# Editing a nanobody against the bacterial toxin Doc

Target, Doc: MYYLTEDDIILLNTFLIKKYSPKEQIDVVEPTSLHMTVESPKQYVFGEELYPSIYLKAANLYRNIVMKHIFHNGNKRTAFMALNVFLRKNSLHLKVDSDEAVEFTVRIATERLEEEEIAKWIERHIE

Starting nanobody: EVQLVESGGGLVQPGRSLTLSCAASGFISDFDFMGWYRQAPGKQRELVAAIILDEIAYADSVKGRFTISRDNAKNSIYLQMNSLRPEDTALYYCARTVLGVREEETVWGQGTQVTVSS

Computed backbone of the complex, before any changes:
């Protein structure tokens, strides 16, 4: 099982700001939230994984980046890219239309979707 | 450890084209962060183009003239440089950053010189 690091997520955010919003500030606004975001998918409670499937781990990572306001800008784009990289590191290929991906990413925040629902969405979009 | 070797540099006249190649000694995943950087004499190294997954970014000074591409079958990354200008003169480096490992260090090639002059 491969996990992303804090530096990986910062690199992705930096890249996406340079691509889409090059005049925006690149900054980690919530460093404690970034740390928790990379550690959360790995968590155990009473000797059991809190997120026992790769889809739940992916959903937890994705949701946290969307909702925790880690960066000054580009949180939603960073979340989706981090999701893709995480899945690919673990031999899964996400295939989803980019307009659908944008809409779903917004729904995570506006409807406060939980990991279980996000994981199901991820799973049905794996090739 | 993957090693990177750049080639394709040279002396060319303004307005001409060059293709740079970066060959890796091992497998390059499309989820590795791959980049072309350049350093002109007396200047800091700057990002020229980068690719990860289906996302590509370019420096403003090269947009519309340079194209980065990846050939996974050859473990290679390319930079097509069109409409070259004297200010594109620099040592060009290929770089690779592997995500999701403890070794976050970027691997750099040795560089290939591009000189654009009359």
């Amino acid at each position: 099982m491969y996990y992303l690091t804090e530096d990986d997520i910062i690199l992705l955010n930096t890249f996406l700001i340079k691509k889409y919003s090059p005049k925006e500030q690149i900054d980690v606004v919530e460093p404690t939230s970034l740390h928790m975001t990379v550690e959360s998918p790995k968590q155990y409670v009473f000797g059991e994984e809190l997120y026992p499937s790769i889809y739940l781990k992916a959903a937890n990572l994705y949701r946290n980046i969307v909702m925790k306001h880690i960066f000054h800008n580009g949180n939603k784009r960073t979340a989706f890219m981090a999701l893709n990289v995480f899945l690919r590191k673990n031999s899964l290929h996400l295939k989803v239309d980019s307009d659908e991906a944008v809409e779903f990413t917004v729904r995570i925040a506006t409807e406060r979707l939980e990991e279980e629902e996000i994981a199901k969405w991820i799973e049905r979009h794996i090739e | 450890e993957v090693q990177l070797v750049e080639s394709g540099g040279g002396l060319v006249q303004p307005g001409r084209s060059l293709t740079l190649s970066c060959a890796a000694s091992g497998f390059i995943s499309d989820f590795d962060f791959m980049g072309w950087y350049r350093q002109a004499p007396g200047k800091q190294r700057e990002l020229v183009a980068a690719i990860i997954l289906d996302e590509i970014a370019y420096a403003d000074s090269v947009k519309g003239r340079f194209t980065i591409s990846r050939d996974n079958a050859k473990n290679s990354i390319y930079l097509q440089m069109n409409s070259l200008r004297p200010e594109d003169t620099a040592l060009y480096y290929c770089a690779r950053t592997v995500l999701g490992v403890r070794e976050e260090e970027t691997v750099w090639g040795q560089g290939t010189q591009v000189t654009v002059s009359s």

All structures and binding effects described here were predicted by computation, and none was measured in an experiment.

## 1. L53D

The nanobody edit L53D reduced predicted binding, so the starting design remained the running best. L53, in CDR2, had only grazed Doc's N84, V85 and R88. The variant could not be placed reliably on Doc, but a charged group may have been unwelcome beside the nonpolar V85.

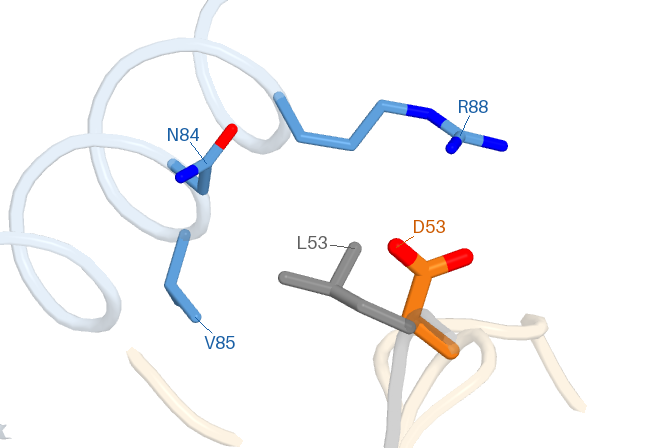
L53D beside Doc's N84, V85 and R88, with the old side chain gray, the new one orange and target residues blue. Here and below, any dashes link polar atoms that lie close in one sampled model; the text goes by what most predictions agree on, which may be fewer bonds.

## 2. F33I and T97F

Together, F33I and T97F caused a large predicted loss and were discarded. F33 in CDR1 had rested against Doc's L11 and F15, while T97 in CDR3 had just reached L11. With no dependable model of the complex, the loss could reflect the ring removed, the ring added or both.

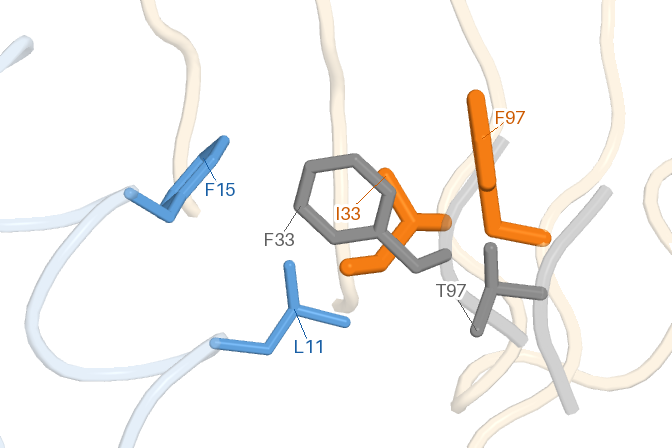
F33I and T97F with Doc's L11 and F15.

## 3. I52M

I52M was predicted to impair binding and was not kept. I52, in CDR2, had nestled against Doc's F15 and M81, and the variant's placement was uncertain. Methionine is also hydrophobic, which suggested that isoleucine's compact, branched shape mattered.

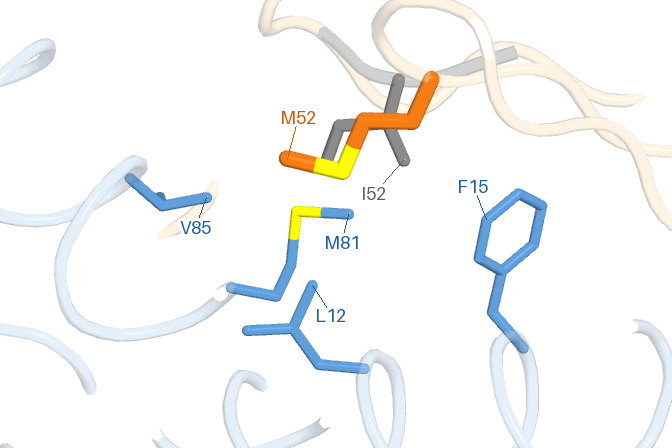
I52M among Doc's L12, F15, M81 and V85.

## 4. A57D and L99A

With A57D and L99A, predicted binding was greatly reduced, and neither edit was retained. A57 in CDR2 had contacted Doc's F15 and K19. L99 in CDR3 had lain against Doc's D8 and V85, with a backbone hydrogen bond to K89. No clear binding arrangement emerged, and either burying a charge or trimming the leucine could have been costly.

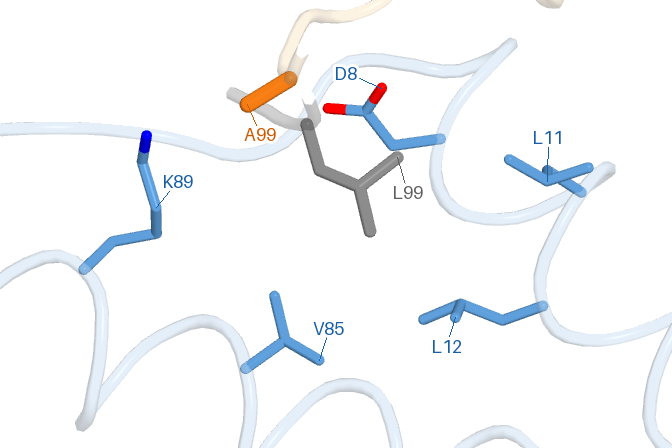
L99A, overlaid on the earlier design's pose, with Doc's D8, L11, L12, V85 and K89.

## 5. A57Q

A57Q produced a large predicted loss and was dropped. Alanine had offered just a methyl group to Doc's F15 and K19. Glutamine's contacts could not be established, but the site probably had little room for a longer, polar side chain.

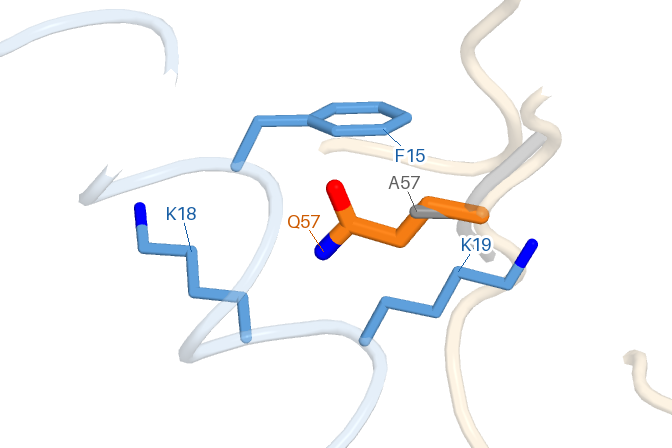
A57Q near Doc's F15, K18 and K19.

## 6. A57P and E104K

Combining A57P with E104K reduced predicted binding, leaving the running best as it was. In CDR3, E104 had sat near the like charge of Doc's D7, whereas K104 touched D7 and formed a salt bridge with D8. P57 still met Doc's F15 and K19, but the neighboring I56 lost its backbone hydrogen bond to K19. Proline's rigidity may have outweighed a useful charge reversal, although this variant could not separate the two.

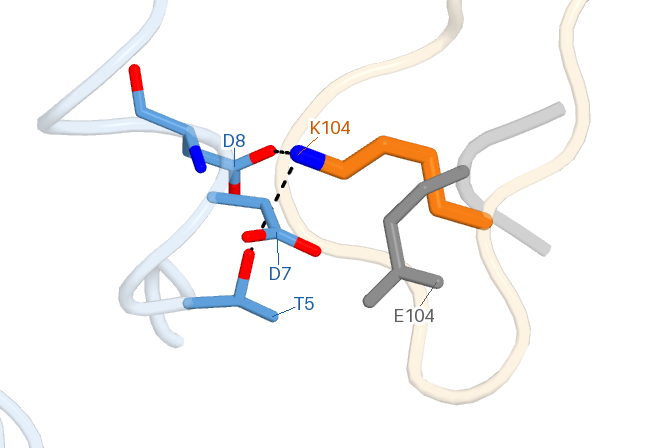
E104K beside Doc's T5, D7 and D8.

## 7. E55Y

E55Y was predicted to impair binding severely and was set aside. E55, in CDR2, had lain against Doc's F15 and M81 while making a salt bridge to K19 and a hydrogen bond to Y20. The variant gave no trustworthy structure, but a bulky, neutral tyrosine could not have preserved the salt bridge.

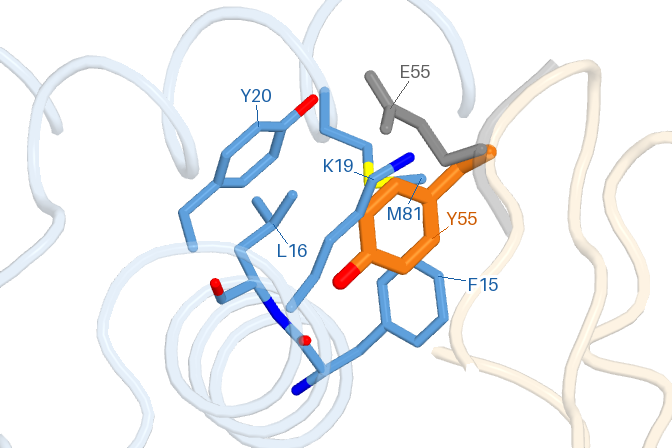
E55Y, overlaid on the earlier design's pose, with Doc's F15, L16, K19, Y20 and M81.

## 8. F31W

F31W sharply reduced predicted binding and was not carried forward. F31, in CDR1, had leaned on Doc's R88 and K89. Tryptophan's larger ring system may have been hard to accommodate, though the modelled complex was too uncertain to show this.

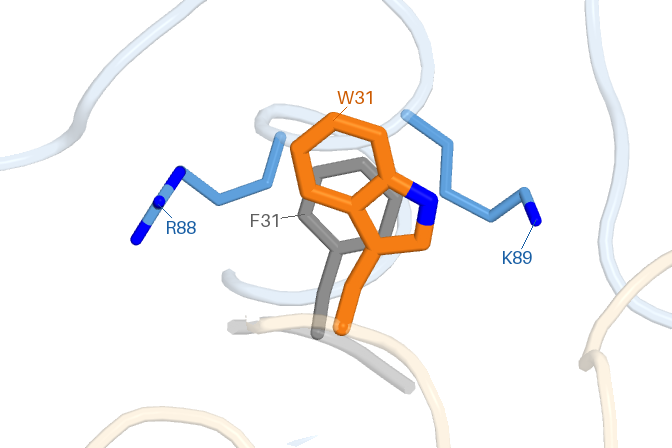
F31W next to Doc's R88 and K89.

## 9. F33Y and E55D

The pair F33Y and E55D gave a predicted loss, so the starting design stayed ahead. Y33 added a hydroxyl where phenylalanine had met Doc's nonpolar L11 and F15. D55 kept the charge but shortened the side chain that had reached Doc's K19 and Y20. The new contacts were unresolved, and either conservative edit could have been responsible.

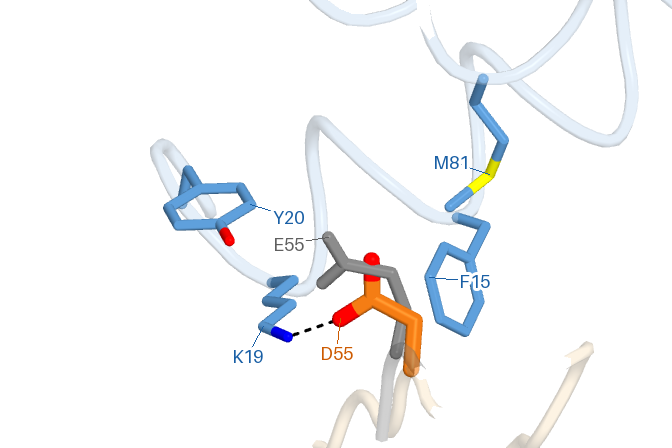
E55D with Doc's F15, K19, Y20 and M81.

## 10. F31Y

F31Y improved predicted binding, and this variant became the running best. Tyrosine touched Doc's R88 and K89 just as phenylalanine had, so the contacts did not explain the gain. A more polar side chain may have better suited these charged neighbors.

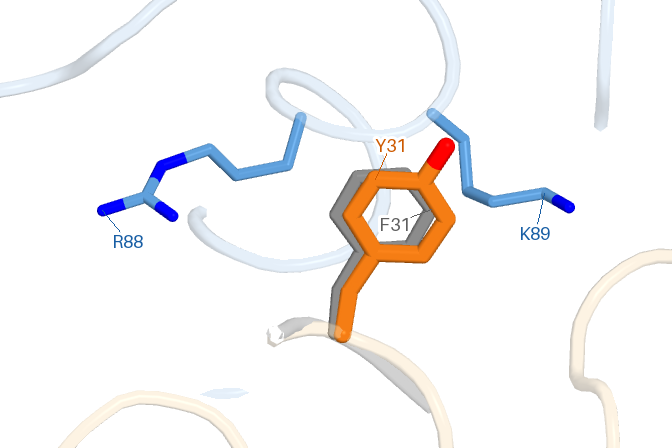
F31Y beside Doc's R88 and K89.

## 11. Y31T

Y31T brought a large predicted gain and was carried into the new running best. Threonine retained the contacts with Doc's R88 and K89 and also reached V85. Elsewhere, the nanobody's L53 settled against Doc's V85, and its T97 against Doc's L11. Removing the bulky ring plausibly let the surfaces sit closer together.

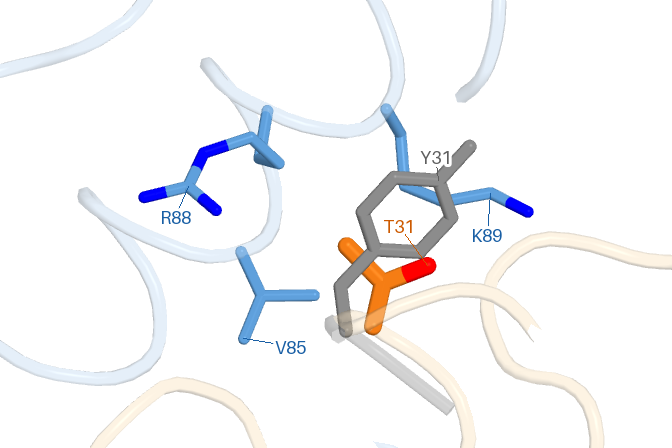
Y31T with Doc's V85, R88 and K89.

## 12. I56T

After I56T, predicted binding was essentially unchanged, and the running best stood. This CDR2 position hydrogen-bonded to Doc's K19 through the backbone both before and after, which may explain why the swap was tolerated. The nanobody's E55 lost its hydrogen bond to Doc's Y20, and its L99 lost contact with Doc's V85, at no evident net cost.

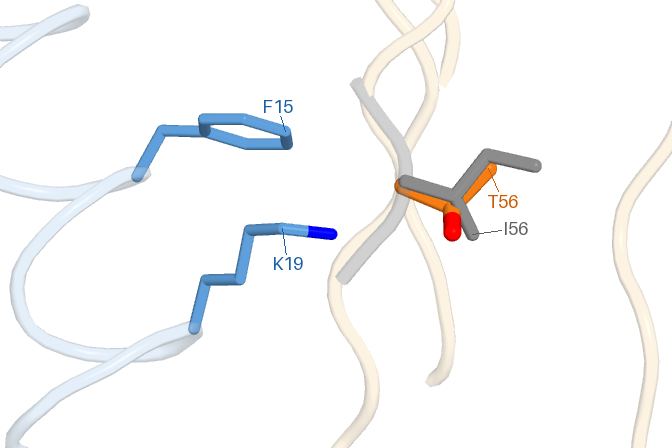
I56T near Doc's F15 and K19.

## 13. I56T and E104R

I56T together with E104R was predicted to improve binding, and both edits entered the running best. T56 preserved the backbone hydrogen bond to Doc's K19. Where E104 had faced the negative charges of Doc's D7 and D8, R104 formed a salt bridge with D8, lay against D7 and hydrogen-bonded to the D7 backbone. The nanobody's T97 lost its contact with Doc's L11. Since I56T alone had been neutral, the gain most likely came from E104R turning repulsion into attraction.

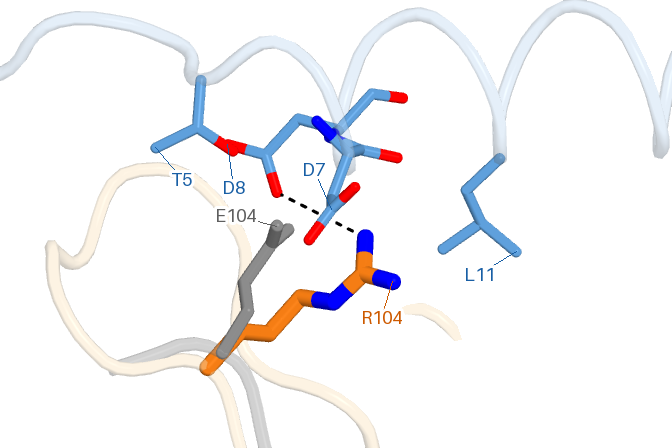
E104R beside Doc's T5, D7, D8 and L11.

## 14. I52R and R104H

Introducing I52R and R104H led to a large predicted loss, and both were rejected. Arginine put a charge where I52 had met Doc's hydrophobic F15 and M81. Histidine, shorter and mostly neutral, was unlikely to maintain the salt bridge to Doc's D8. The variant lacked a reliable placement, and neither edit's share could be determined.

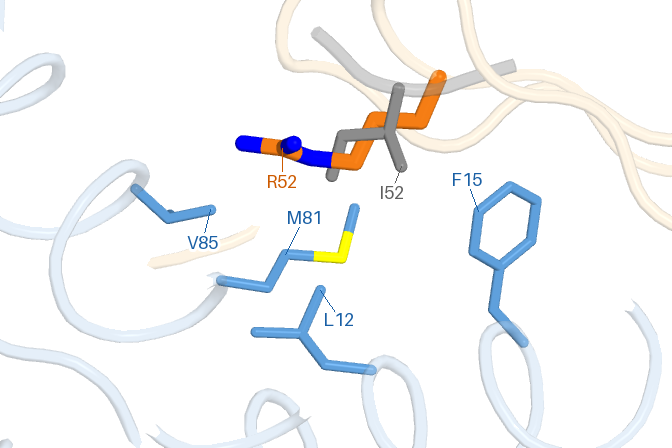
I52R among Doc's L12, F15, M81 and V85.

## 15. T31E

T31E left predicted binding about the same, so the running best kept threonine. Glutamate contacted Doc's R88 and K89 but no longer V85, and it formed no salt bridge despite its charge. This suggested that avoiding an aromatic ring here mattered more than touching V85.

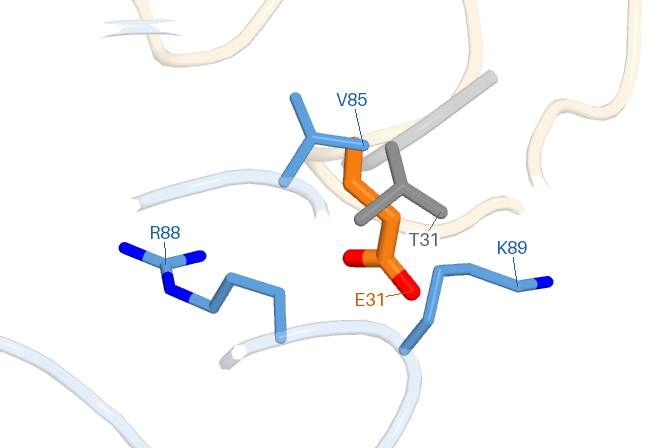
T31E with Doc's V85, R88 and K89.

## 16. I52F

I52F strongly reduced predicted binding and was not adopted. Phenylalanine kept the contacts with Doc's F15 and M81 and added L12 and V85, while the nanobody's E55 gained packing against Doc's K19. However, the nanobody's T31 lost contact with V85, and its L53 with Doc's N84 and V85. The ring may have wedged the neighboring surfaces apart, gaining local contacts at the expense of overall fit.

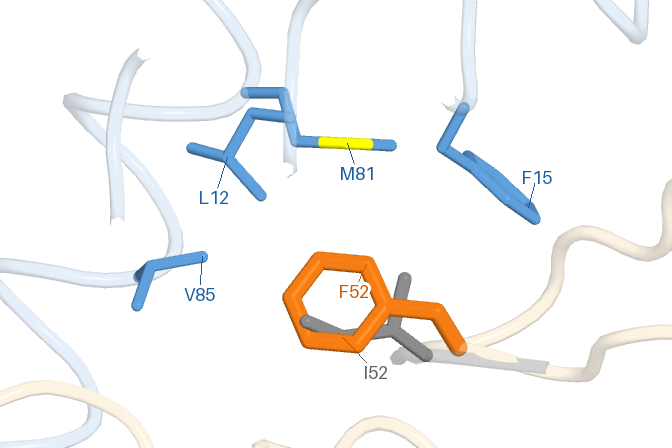
I52F among Doc's L12, F15, M81 and V85.

## The resulting design

Variant 13 was the best overall. It differed from the start by F31T, I56T and E104R, with greatly improved predicted binding and a confidently modelled interface.

Final nanobody: EVQLVESGGGLVQPGRSLTLSCAASGFISDTDFMGWYRQAPGKQRELVAAIILDETAYADSVKGRFTISRDNAKNSIYLQMNSLRPEDTALYYCARTVLGVRERETVWGQGTQVTVSS

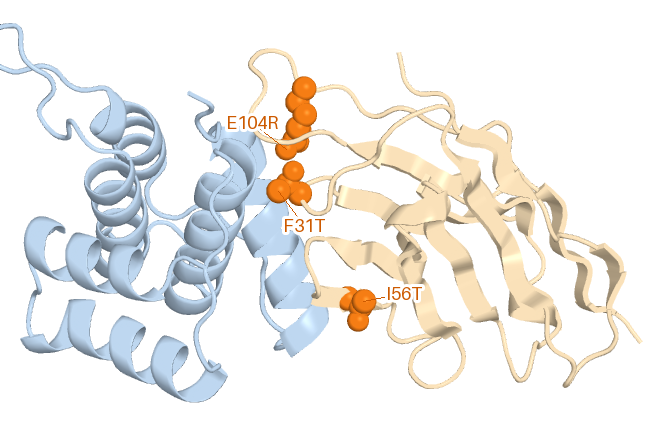
The final complex, with Doc pale blue, the nanobody pale orange and the side chains that differ from the start as orange spheres.

## What Doc wanted from a binder

The predictions favored a snug hydrophobic patch around Doc's F15, supplied by the nanobody's F33, A50, I52 and A57, with a compact, branched residue at 52 and a small one at 57. They preferred glutamate at 55, which reached Doc's K19 and Y20, and leucine at 53, beside Doc's V85. Position 56 bonded through the backbone and accepted isoleucine or threonine.

Around that patch, the best model paired opposite charges, setting the nanobody's D30 against Doc's R88 and its R104 against Doc's D7 and D8. The nanobody's L99 and G100 added backbone hydrogen bonds to Doc's K89 and D8, respectively. Position 31 fared best with a polar, nonaromatic side chain, either threonine or glutamate.

The predictions argued against aromatic rings at nanobody positions 31, 52 and 55, longer side chains at 52 and 57, and negative charge at 53 or 104.